# Editing a minibinder against a DUF1059 protein

The target was a DUF1059 domain-containing protein from Imtechella halotolerans.

Target sequence: MGETKKPNIMGKMLLCRDLGFDCDGIIHAKTENEIIRIASEHAAEIHEVEELTSTMIAKIKSAIREEG

Starting binder sequence: SLYNYPPFSEKERDRAFDIAEELLGEDFSFIPIAKSKKTGNPLMKFYSPDGKYKLIFEKDKKTKRIKLIIKDENGEKREYYLPN

Computed backbone of the complex, before any changes:
């Protein structure tokens, strides 16, 4: 009810806190690959994580939420 | 509740989404709330679907002016100050 603009049909969402990070980051993207790519950049930039491990990538995949 | 409001106003957020749609198309990805590690200024980030282009809206916490930074695939930057 509070939004006045057209909803963005993005498909997928990832909450930074779902990965155990202490930040309010939310990533919105259409595909899982875009989420992972953006999450890698965000983690490196904000949380000093240079590379996502396979464990973290698996966690990301399980934490992705469908929008809509 | 007292801190539910983002550092960007609704008008500023709407403008950013309009610019992102115009420059990147409807399928852009985005991070609606971020912070510059270098300056501490609030940011909004938008990405083209292929990951080649990035838009960063940075609000100067002193002057409240918003700068749009456009980065291309090669890391080349263009910067524009948005009107208030």
């Amino acid at each position: 009810m509070g939004e006045t603009k057209k909803p963005n049909i993005m498909g997928k969402m990832l909450l930074c806190r779902d990965l155990g990070f202490d930040c309010d980051g939310i990533i919105h993207a259409k595909t899982e690959n875009e989420i992972i790519r953006i999450a890698s950049e965000h983690a490196a930039e904000i949380h000093e994580v240079e590379e996502l491990t396979s464990t973290m990538i698996a966690k990301i995949k399980s934490a992705i939420r469908e929008e809509g | 509740s007292l801190y539910n409001y983002p550092p960007f106003s609704e008008k500023e957020r709407d403008r950013a989404f309009d610019i992102a749609e115009e420059l990147l198309g409807e399928d852009f990805s985005f991070i609606p709330i971020a912070k510059s590690k270098k300056t501490g200024n609030p940011l909004m980030k938008f990405y083209s679907p292929d990951g080649k282009y990035k838009l960063i809206f940075e609000k100067d916490k002193k002057t409240k002016r918003i700068k749009l930074i456009i980065k291309d695939e090669n890391g080349e930057k263009r910067e524009y100050y948005l009107p208030n």

Every structure and outcome here is a computer prediction of the interface, and none was measured in a laboratory.

## Step 1: Pro49 to Val

Changing binder Pro49 to Val left predicted binding about as it was. The loop proline had only grazed target Glu34 and Arg37. Valine rested against Glu34, its backbone hydrogen-bonded to Arg37, and the binder shifted on the target. These contacts brought no clear benefit, so the starting design remained the incumbent, the best so far.

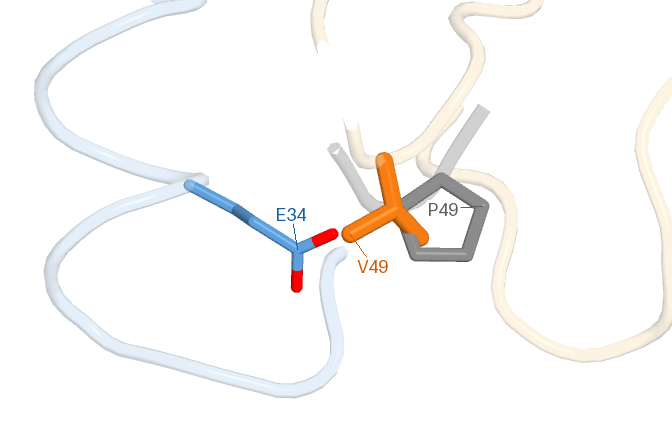
Binder Pro49 to Val near target Glu34, with the old side chain gray, the new one orange and target residues blue. Throughout, dashed lines are the polar contacts of just the one model drawn; the discussion ignores those that don't recur across predictions.

## Step 2: Asp27 to Lys and Ser29 to Gln

Asp27 to Lys with Ser29 to Gln yielded a binder predicted to grip less firmly than the incumbent. Binder Asp27, in a loop, had formed a salt bridge with target Lys30, while Ser29, in the first strand, had lain against target Ala29. The variant could not be placed reliably. Charge repulsion or added bulk might explain the loss, and both edits were dropped.

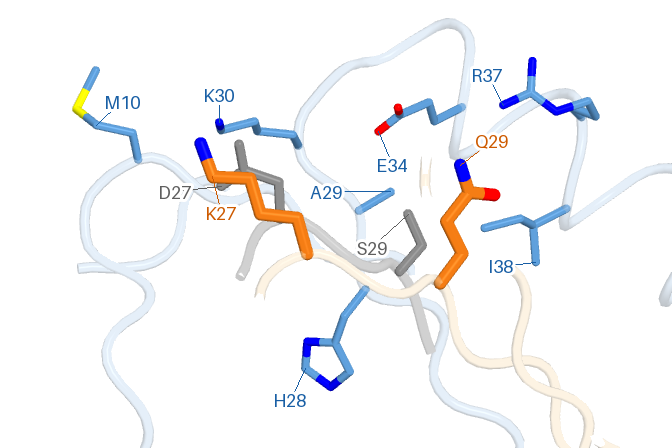
Asp27 to Lys and Ser29 to Gln, with target residues including Ala29 and Lys30.

## Step 3: Ser29 to Val

With Ser29 to Val alone, the modelled complex weakened. The binder's position again became uncertain, leaving no dependable new contacts to inspect. Valine is branched and lacks serine's hydroxyl, so the spot beside target Ala29 may need something small, polar or both. Serine stayed.

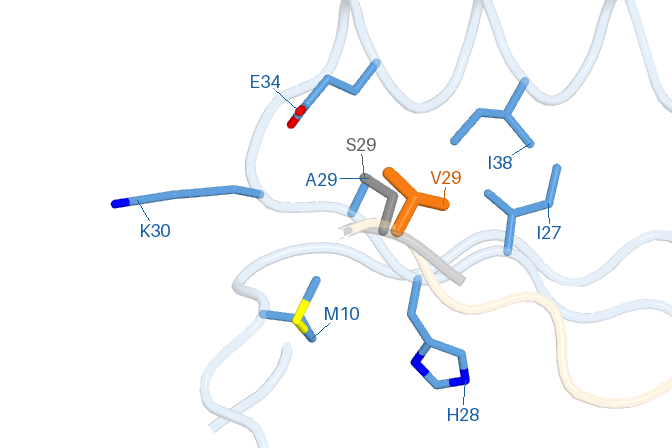
Ser29 to Val, laid onto the earlier design's pose, near target Ala29, Glu34 and Ile38.

## Step 4: Phe17 to Tyr

Phe17 to Tyr made little difference to predicted binding. In the binder's first helix, phenylalanine had brushed target Asn8, whereas tyrosine leaned on target Pro7. Binder Phe30 also reached Pro7, and binder Lys37 traded its salt bridge with target Glu48 for a hydrogen bond to the backbone of target Ile46. Gains and losses may have cancelled, and the incumbent stood.

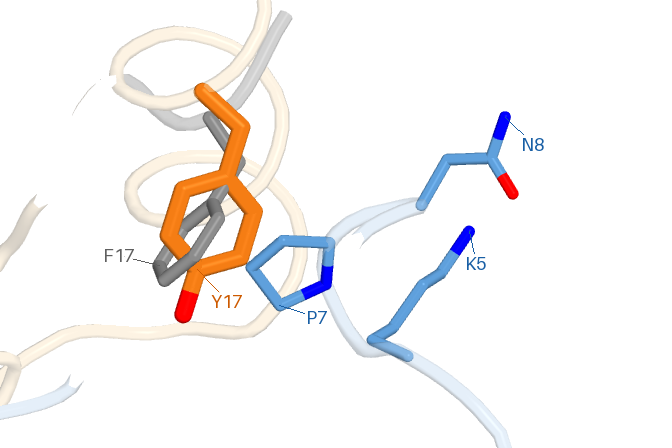
Phe17 to Tyr beside target Lys5, Pro7 and Asn8.

## Step 5: Ser29 to Glu and Phe30 to Arg

Ser29 to Glu with Phe30 to Arg gave a binder expected to hold less firmly. Beside the serine's contact with target Ala29, binder Phe30 had rested on target Met10 and His28 and paired its backbone with His28. No trustworthy arrangement emerged for the variant. Two long, charged side chains may have disturbed this strand, though their effects could not be separated. Neither was kept.

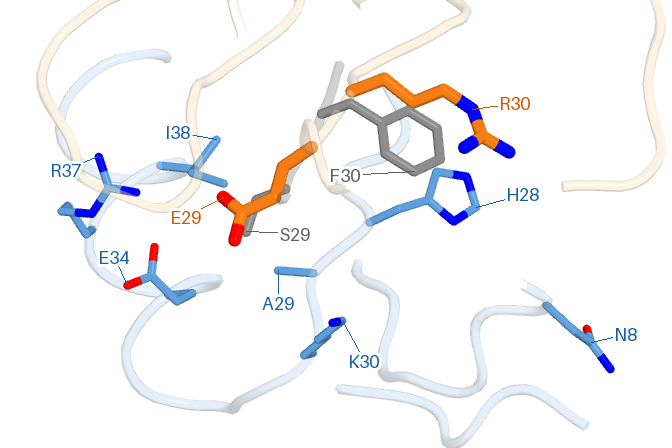
Ser29 to Glu and Phe30 to Arg, with target residues including His28, Ala29 and Glu34.

## Step 6: Ile33 to Asn

Owing to Ile33 to Asn, the predicted complex became much stronger. The isoleucine, in the loop after the binder's first strand, had scarcely reached target Gly25. Asparagine hydrogen-bonded to the backbone of target Asp24 and Ile26. The binder also repositioned, and its Lys37 came to rest on target Ile46.

An amide side chain can satisfy exposed backbone groups as a hydrocarbon cannot, which probably suited this stretch of the target. The variant became the incumbent.

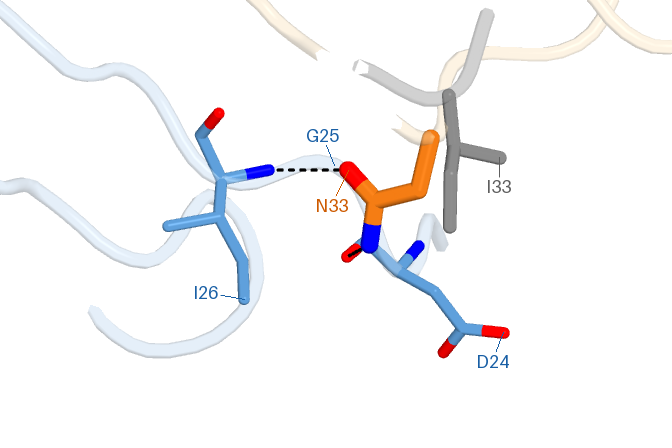
Ile33 to Asn beside target Asp24, Gly25 and Ile26.

## Step 7: Phe30 to Leu and Asn33 to Phe

Phe30 to Leu with Asn33 to Phe sharply weakened predicted binding. In the incumbent, binder Phe30 lay against target His28 and paired with its backbone, while Asn33 bonded to target Asp24 and Ile26. The variant had no reliable placement. Losing the amide was a plausible cause, given the previous step, but losing the ring at position 30 could also have mattered. Both edits were discarded.

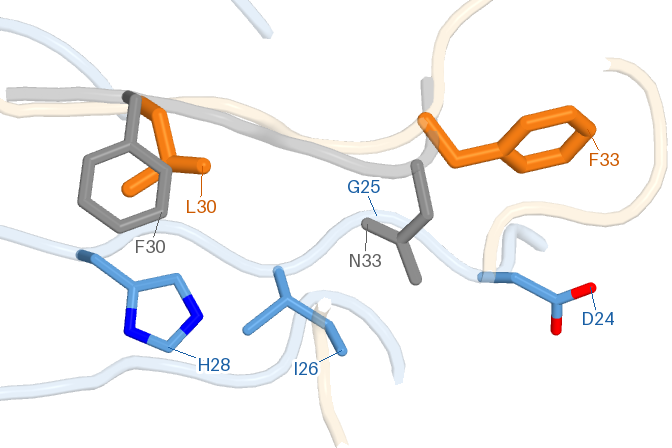
Phe30 to Leu and Asn33 to Phe, with target Asp24, Gly25, Ile26 and His28.

## Step 8: Phe30 to Tyr and Pro32 to Val

Phe30 to Tyr with Pro32 to Val yielded a binder predicted to grip more firmly. Tyrosine preserved both the packing and the backbone pairing with target His28. Binder Pro32 had also leaned on His28, whereas valine formed a backbone hydrogen bond with target Ile26. Binder Ile31 gained contact with target His42, and Asn33 settled against target Asp24 but lost its bond to Ile26. Binder Lys54 stopped packing against target Glu41.

Proline lacks a backbone NH, so replacing it may have extended the pairing between binder and target strands. Tyrosine's share was unknown, and the new incumbent carried both edits.

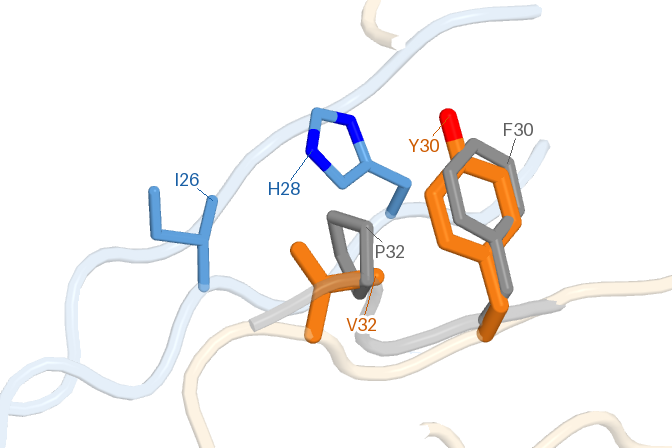
Phe30 to Tyr and Pro32 to Val alongside target Ile26 and His28.

## Step 9: Lys54 to Ser

With Lys54 to Ser, the modelled complex weakened. From the binder's fourth strand, lysine had formed salt bridges with Glu41 and Glu45 on a target helix, while serine made no lasting contact. Lost attraction was one possible reason, but the edit also shortened the side chain, and this comparison could not distinguish charge from length. Lysine was retained.

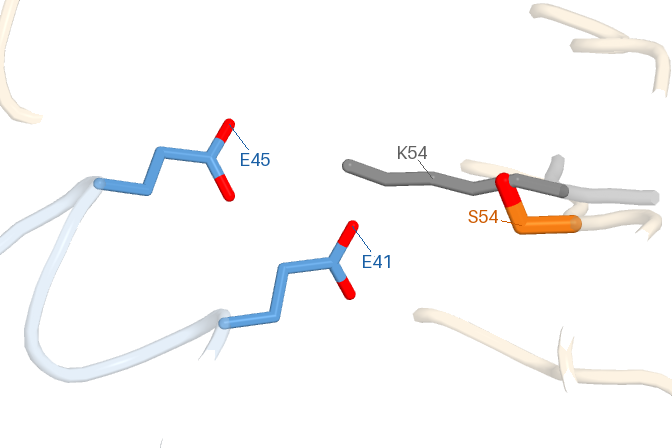
Lys54 to Ser opposite target Glu41 and Glu45.

## Step 10: Asp50 to Glu and Gly51 to Ile

Asp50 to Glu with Gly51 to Ile weakened predicted binding. Both original loop residues had lightly touched target Arg37, and neither replacement held a contact. Binder Pro49 also lost its backbone hydrogen bond to Arg37. Aspartate and glycine often support tight turns, so the pair may have changed the loop's shape. The incumbent stayed.

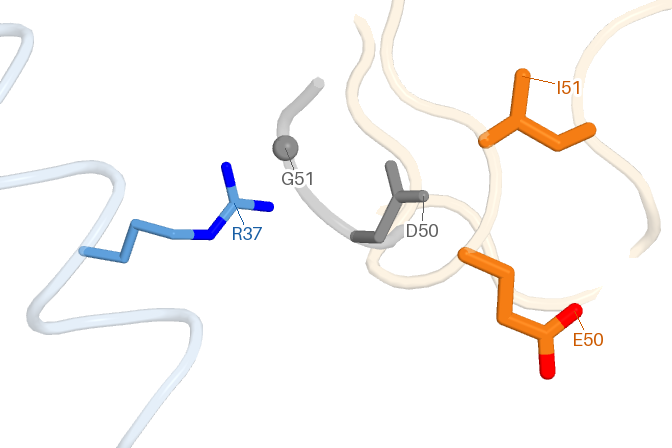
Asp50 to Glu and Gly51 to Ile near target Arg37.

## Step 11: Ile31 to Leu and Ala34 to Val

Ile31 to Leu with Ala34 to Val produced a binder expected to hold more firmly. Leucine kept isoleucine's contacts with target Ile38 and His42 but touched target Gly25 in place of Ile27. In the binder's second strand, Ala34 had made no consistent contact, whereas valine reached His42. Binder Asn33 also gained a backbone hydrogen bond with Gly25.

The reshaped nonpolar surface probably fitted better around His42, although neither edit was tested alone. Both passed into the new incumbent.

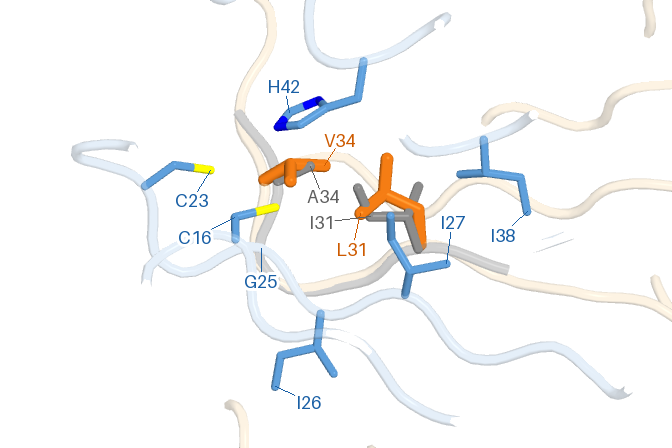
Ile31 to Leu and Ala34 to Val, with target residues including Gly25, Ile27, Ile38 and His42.

## Step 12: Phe17 to Leu and Tyr30 to His

After Phe17 to Leu and Tyr30 to His, the predicted complex weakened. Binder Phe17 had by now been resting on target Pro7, a contact that leucine lost. Histidine kept tyrosine's interactions with target His28, but binder Asn33 lost its backbone bond to target Gly25. Either loss could have contributed, and the pair was rejected.

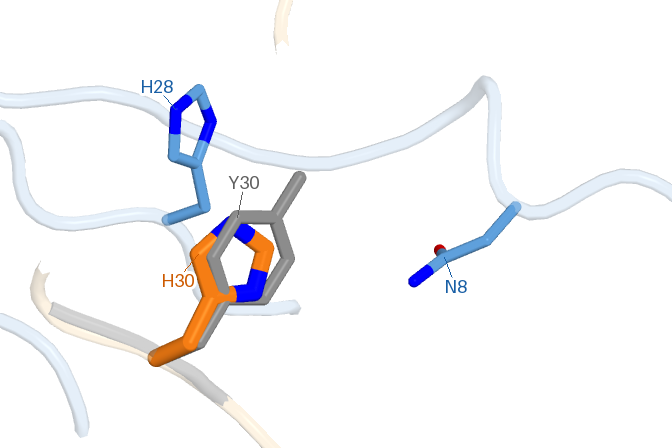
Tyr30 to His beside target Asn8 and His28.

## Step 13: Leu31 to Phe and Lys45 to Pro

Leu31 to Phe with Lys45 to Pro reduced predicted binding. Phenylalanine kept leucine's contacts and added target Cys16, Ile26 and Ile27, while binder Val32 also met Ile26. Proline, in the binder's third strand, removed the lysine's salt bridge with target Glu45. Also lost were binder Asn33's backbone bond to target Gly25, binder Lys37's contact with target Ile46, and binder Tyr47's packing against target Glu41.

The ring may have crowded the interface, or proline may have distorted its strand. Broader contact at one position did not ensure a better design, and neither edit was kept.

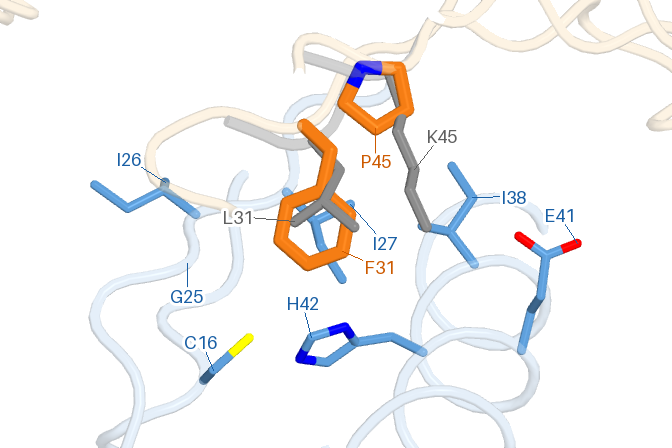
Leu31 to Phe and Lys45 to Pro, with target residues including Cys16, Ile27, Ile38 and His42.

## Step 14: Tyr5 to Leu and Glu26 to Gln

Tyr5 to Leu with Glu26 to Gln yielded a binder predicted to grip about as firmly as the incumbent. Binder loop position 5 made no persistent target contact with either residue. Glutamine gave up binder Glu26's salt bridge with target Lys6, suggesting that this pairing between loops contributed little. The incumbent was unchanged.

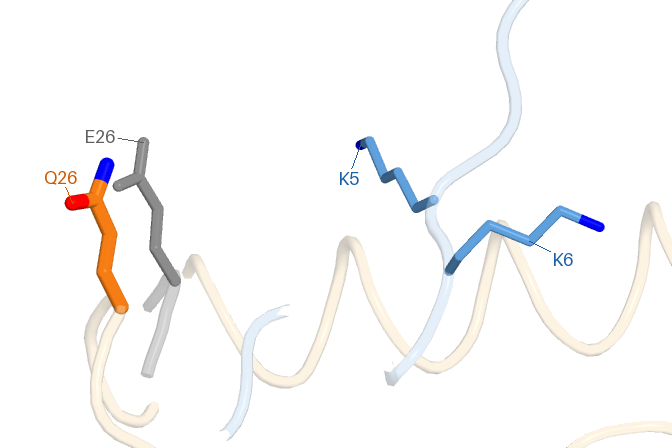
Glu26 to Gln near target Lys5 and Lys6.

## Step 15: Ser29 to Glu

Owing to Ser29 to Glu, the modelled complex became far weaker. Glutamate still touched target Ala29, but also pressed against target Glu34 and Ile38 and formed a salt bridge with target Arg37. Binder Tyr30 gained a hydrogen bond to target His28.

The new carboxylate lay close to that of Glu34, so repulsion may have outweighed these gains. Since neutral valine had also fared poorly here, size probably mattered as well. Serine remained.

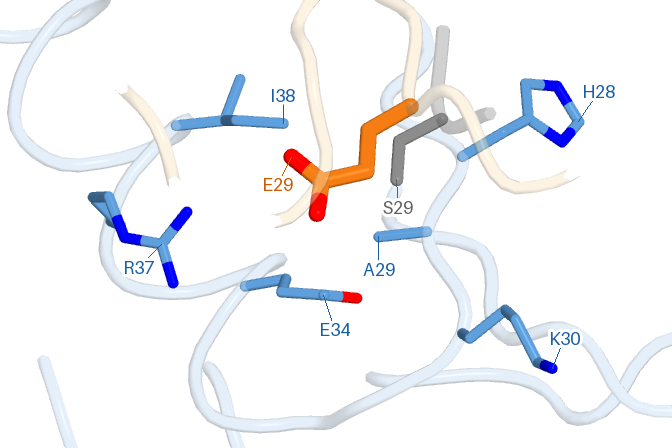
Ser29 to Glu among target residues including Ala29, Glu34, Arg37 and Ile38.

## Step 16: Asp27 to His and Ser29 to Gln

Asp27 to His with Ser29 to Gln weakened predicted binding. Histidine replaced the salt bridge to target Lys30 with glancing contacts to Lys30 and target Ile9. Glutamine kept contact with target Ala29, reached target Glu34 and Ile38, and hydrogen-bonded to Glu34. Binder Lys37 lost contact with target Ile46. The result fitted a preference for a small residue at position 29, though the missing salt bridge could also explain it. Both edits were dropped.

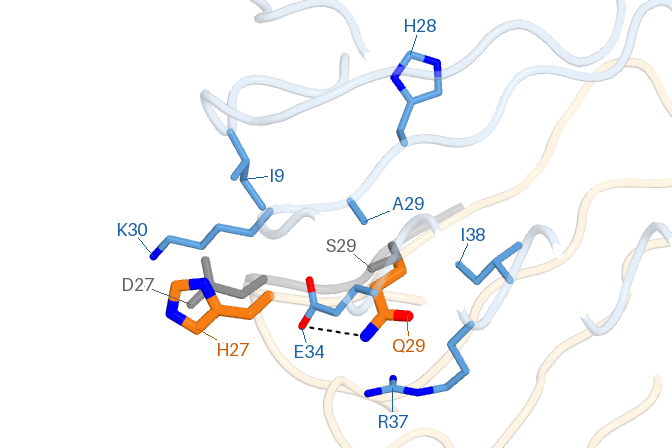
Asp27 to His and Ser29 to Gln, with target residues including Ile9, Ala29, Lys30 and Glu34.

## Step 17: Glu26 to Lys and Lys45 to Asn

Glu26 to Lys with Lys45 to Asn gave a binder expected to hold about as firmly as before. The salt bridges to target Lys6 and Glu45 both disappeared, and binder Tyr47 stopped packing against target Glu41. Both bridges therefore looked dispensable. This suggested that the loss in step 13 involved proline or phenylalanine, beyond the missing charge. The incumbent stayed.

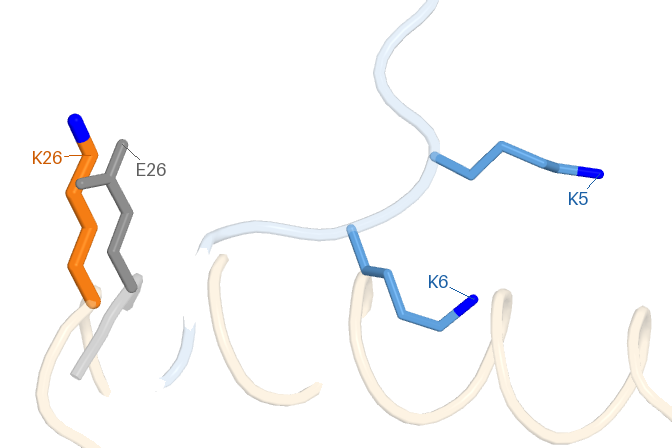
Glu26 to Lys near target Lys5 and Lys6.

## Step 18: Glu26 to Asp

With Glu26 to Asp, the predicted complex held much as before. The shorter acid lost the salt bridge to target Lys6 and only skimmed target Lys5. This was further evidence that binder position 26 was tolerant, and the edit was not adopted.

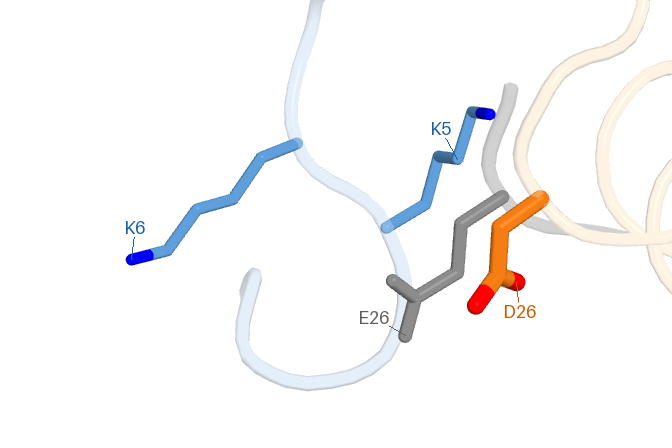
Glu26 to Asp beside target Lys5 and Lys6.

## Step 19: Lys54 to Glu

Lys54 to Glu left predicted binding roughly unchanged. Lysine had lain against target Glu41 and formed a salt bridge with it. Glutamate instead put a negative charge near that acid, and binder Tyr47 lost its packing against Glu41.

The contacts did not explain why charge reversal was tolerated when serine had not been. Side-chain length might matter more than charge, although the two edits were made on different incumbents. Lysine stayed.

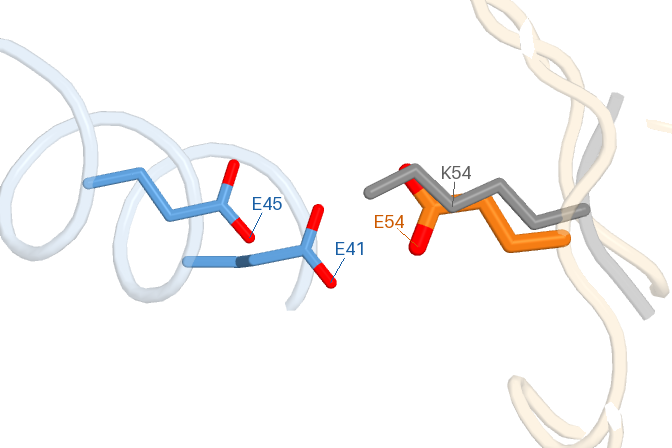
Lys54 to Glu opposite target Glu41 and Glu45.

## The final design

The best design came from step 11 and carried Phe30 to Tyr, Ile31 to Leu, Pro32 to Val, Ile33 to Asn and Ala34 to Val. It was predicted to bind far better than the start, with a confidently modelled interface.

Final binder sequence: SLYNYPPFSEKERDRAFDIAEELLGEDFSYLVNVKSKKTGNPLMKFYSPDGKYKLIFEKDKKTKRIKLIIKDENGEKREYYLPN

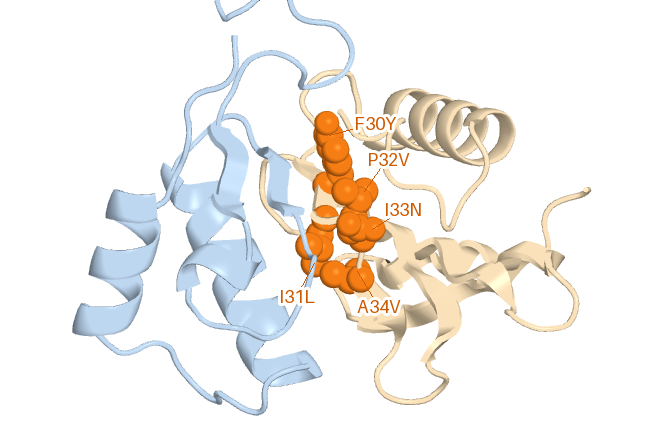
The whole final complex, with the target pale blue, the binder pale orange and side chains that differ from the start as orange spheres.

## What this target wants from a binder

The predictions favor a binder whose residues 30 to 33 pair their backbone with target Gly25, Ile26 and His28. Asparagine at binder position 33 had the clearest support, as the only edit to bring a large gain alone. Tyr30 with Val32 suited the strand, and the medium-sized nonpolar pair Leu31 and Val34 suited the surface around target Ile38 and His42. Each was supported only as a pair.

Around this core, the predictions favor a small serine at binder position 29, an aromatic ring at 17 against target Pro7, and Asp27 facing target Lys30, although the need for the last two was never isolated. Binder Tyr47 against target Ile38 and Glu41, and binder Lys37 near target Ile46 and Glu48, also lined the interface but were never edited. The salt bridges from binder positions 26, 45 and 54 appeared optional, though 54 may need a long side chain.

The predictions argue against enlarging binder position 29, especially with an acid beside target Glu34, and against serine at 54. With less certainty, because these edits came in pairs, they also discourage phenylalanine at 31 or 33, proline in the binder's strands at 32 or 45, and larger residues in place of Asp50 and Gly51.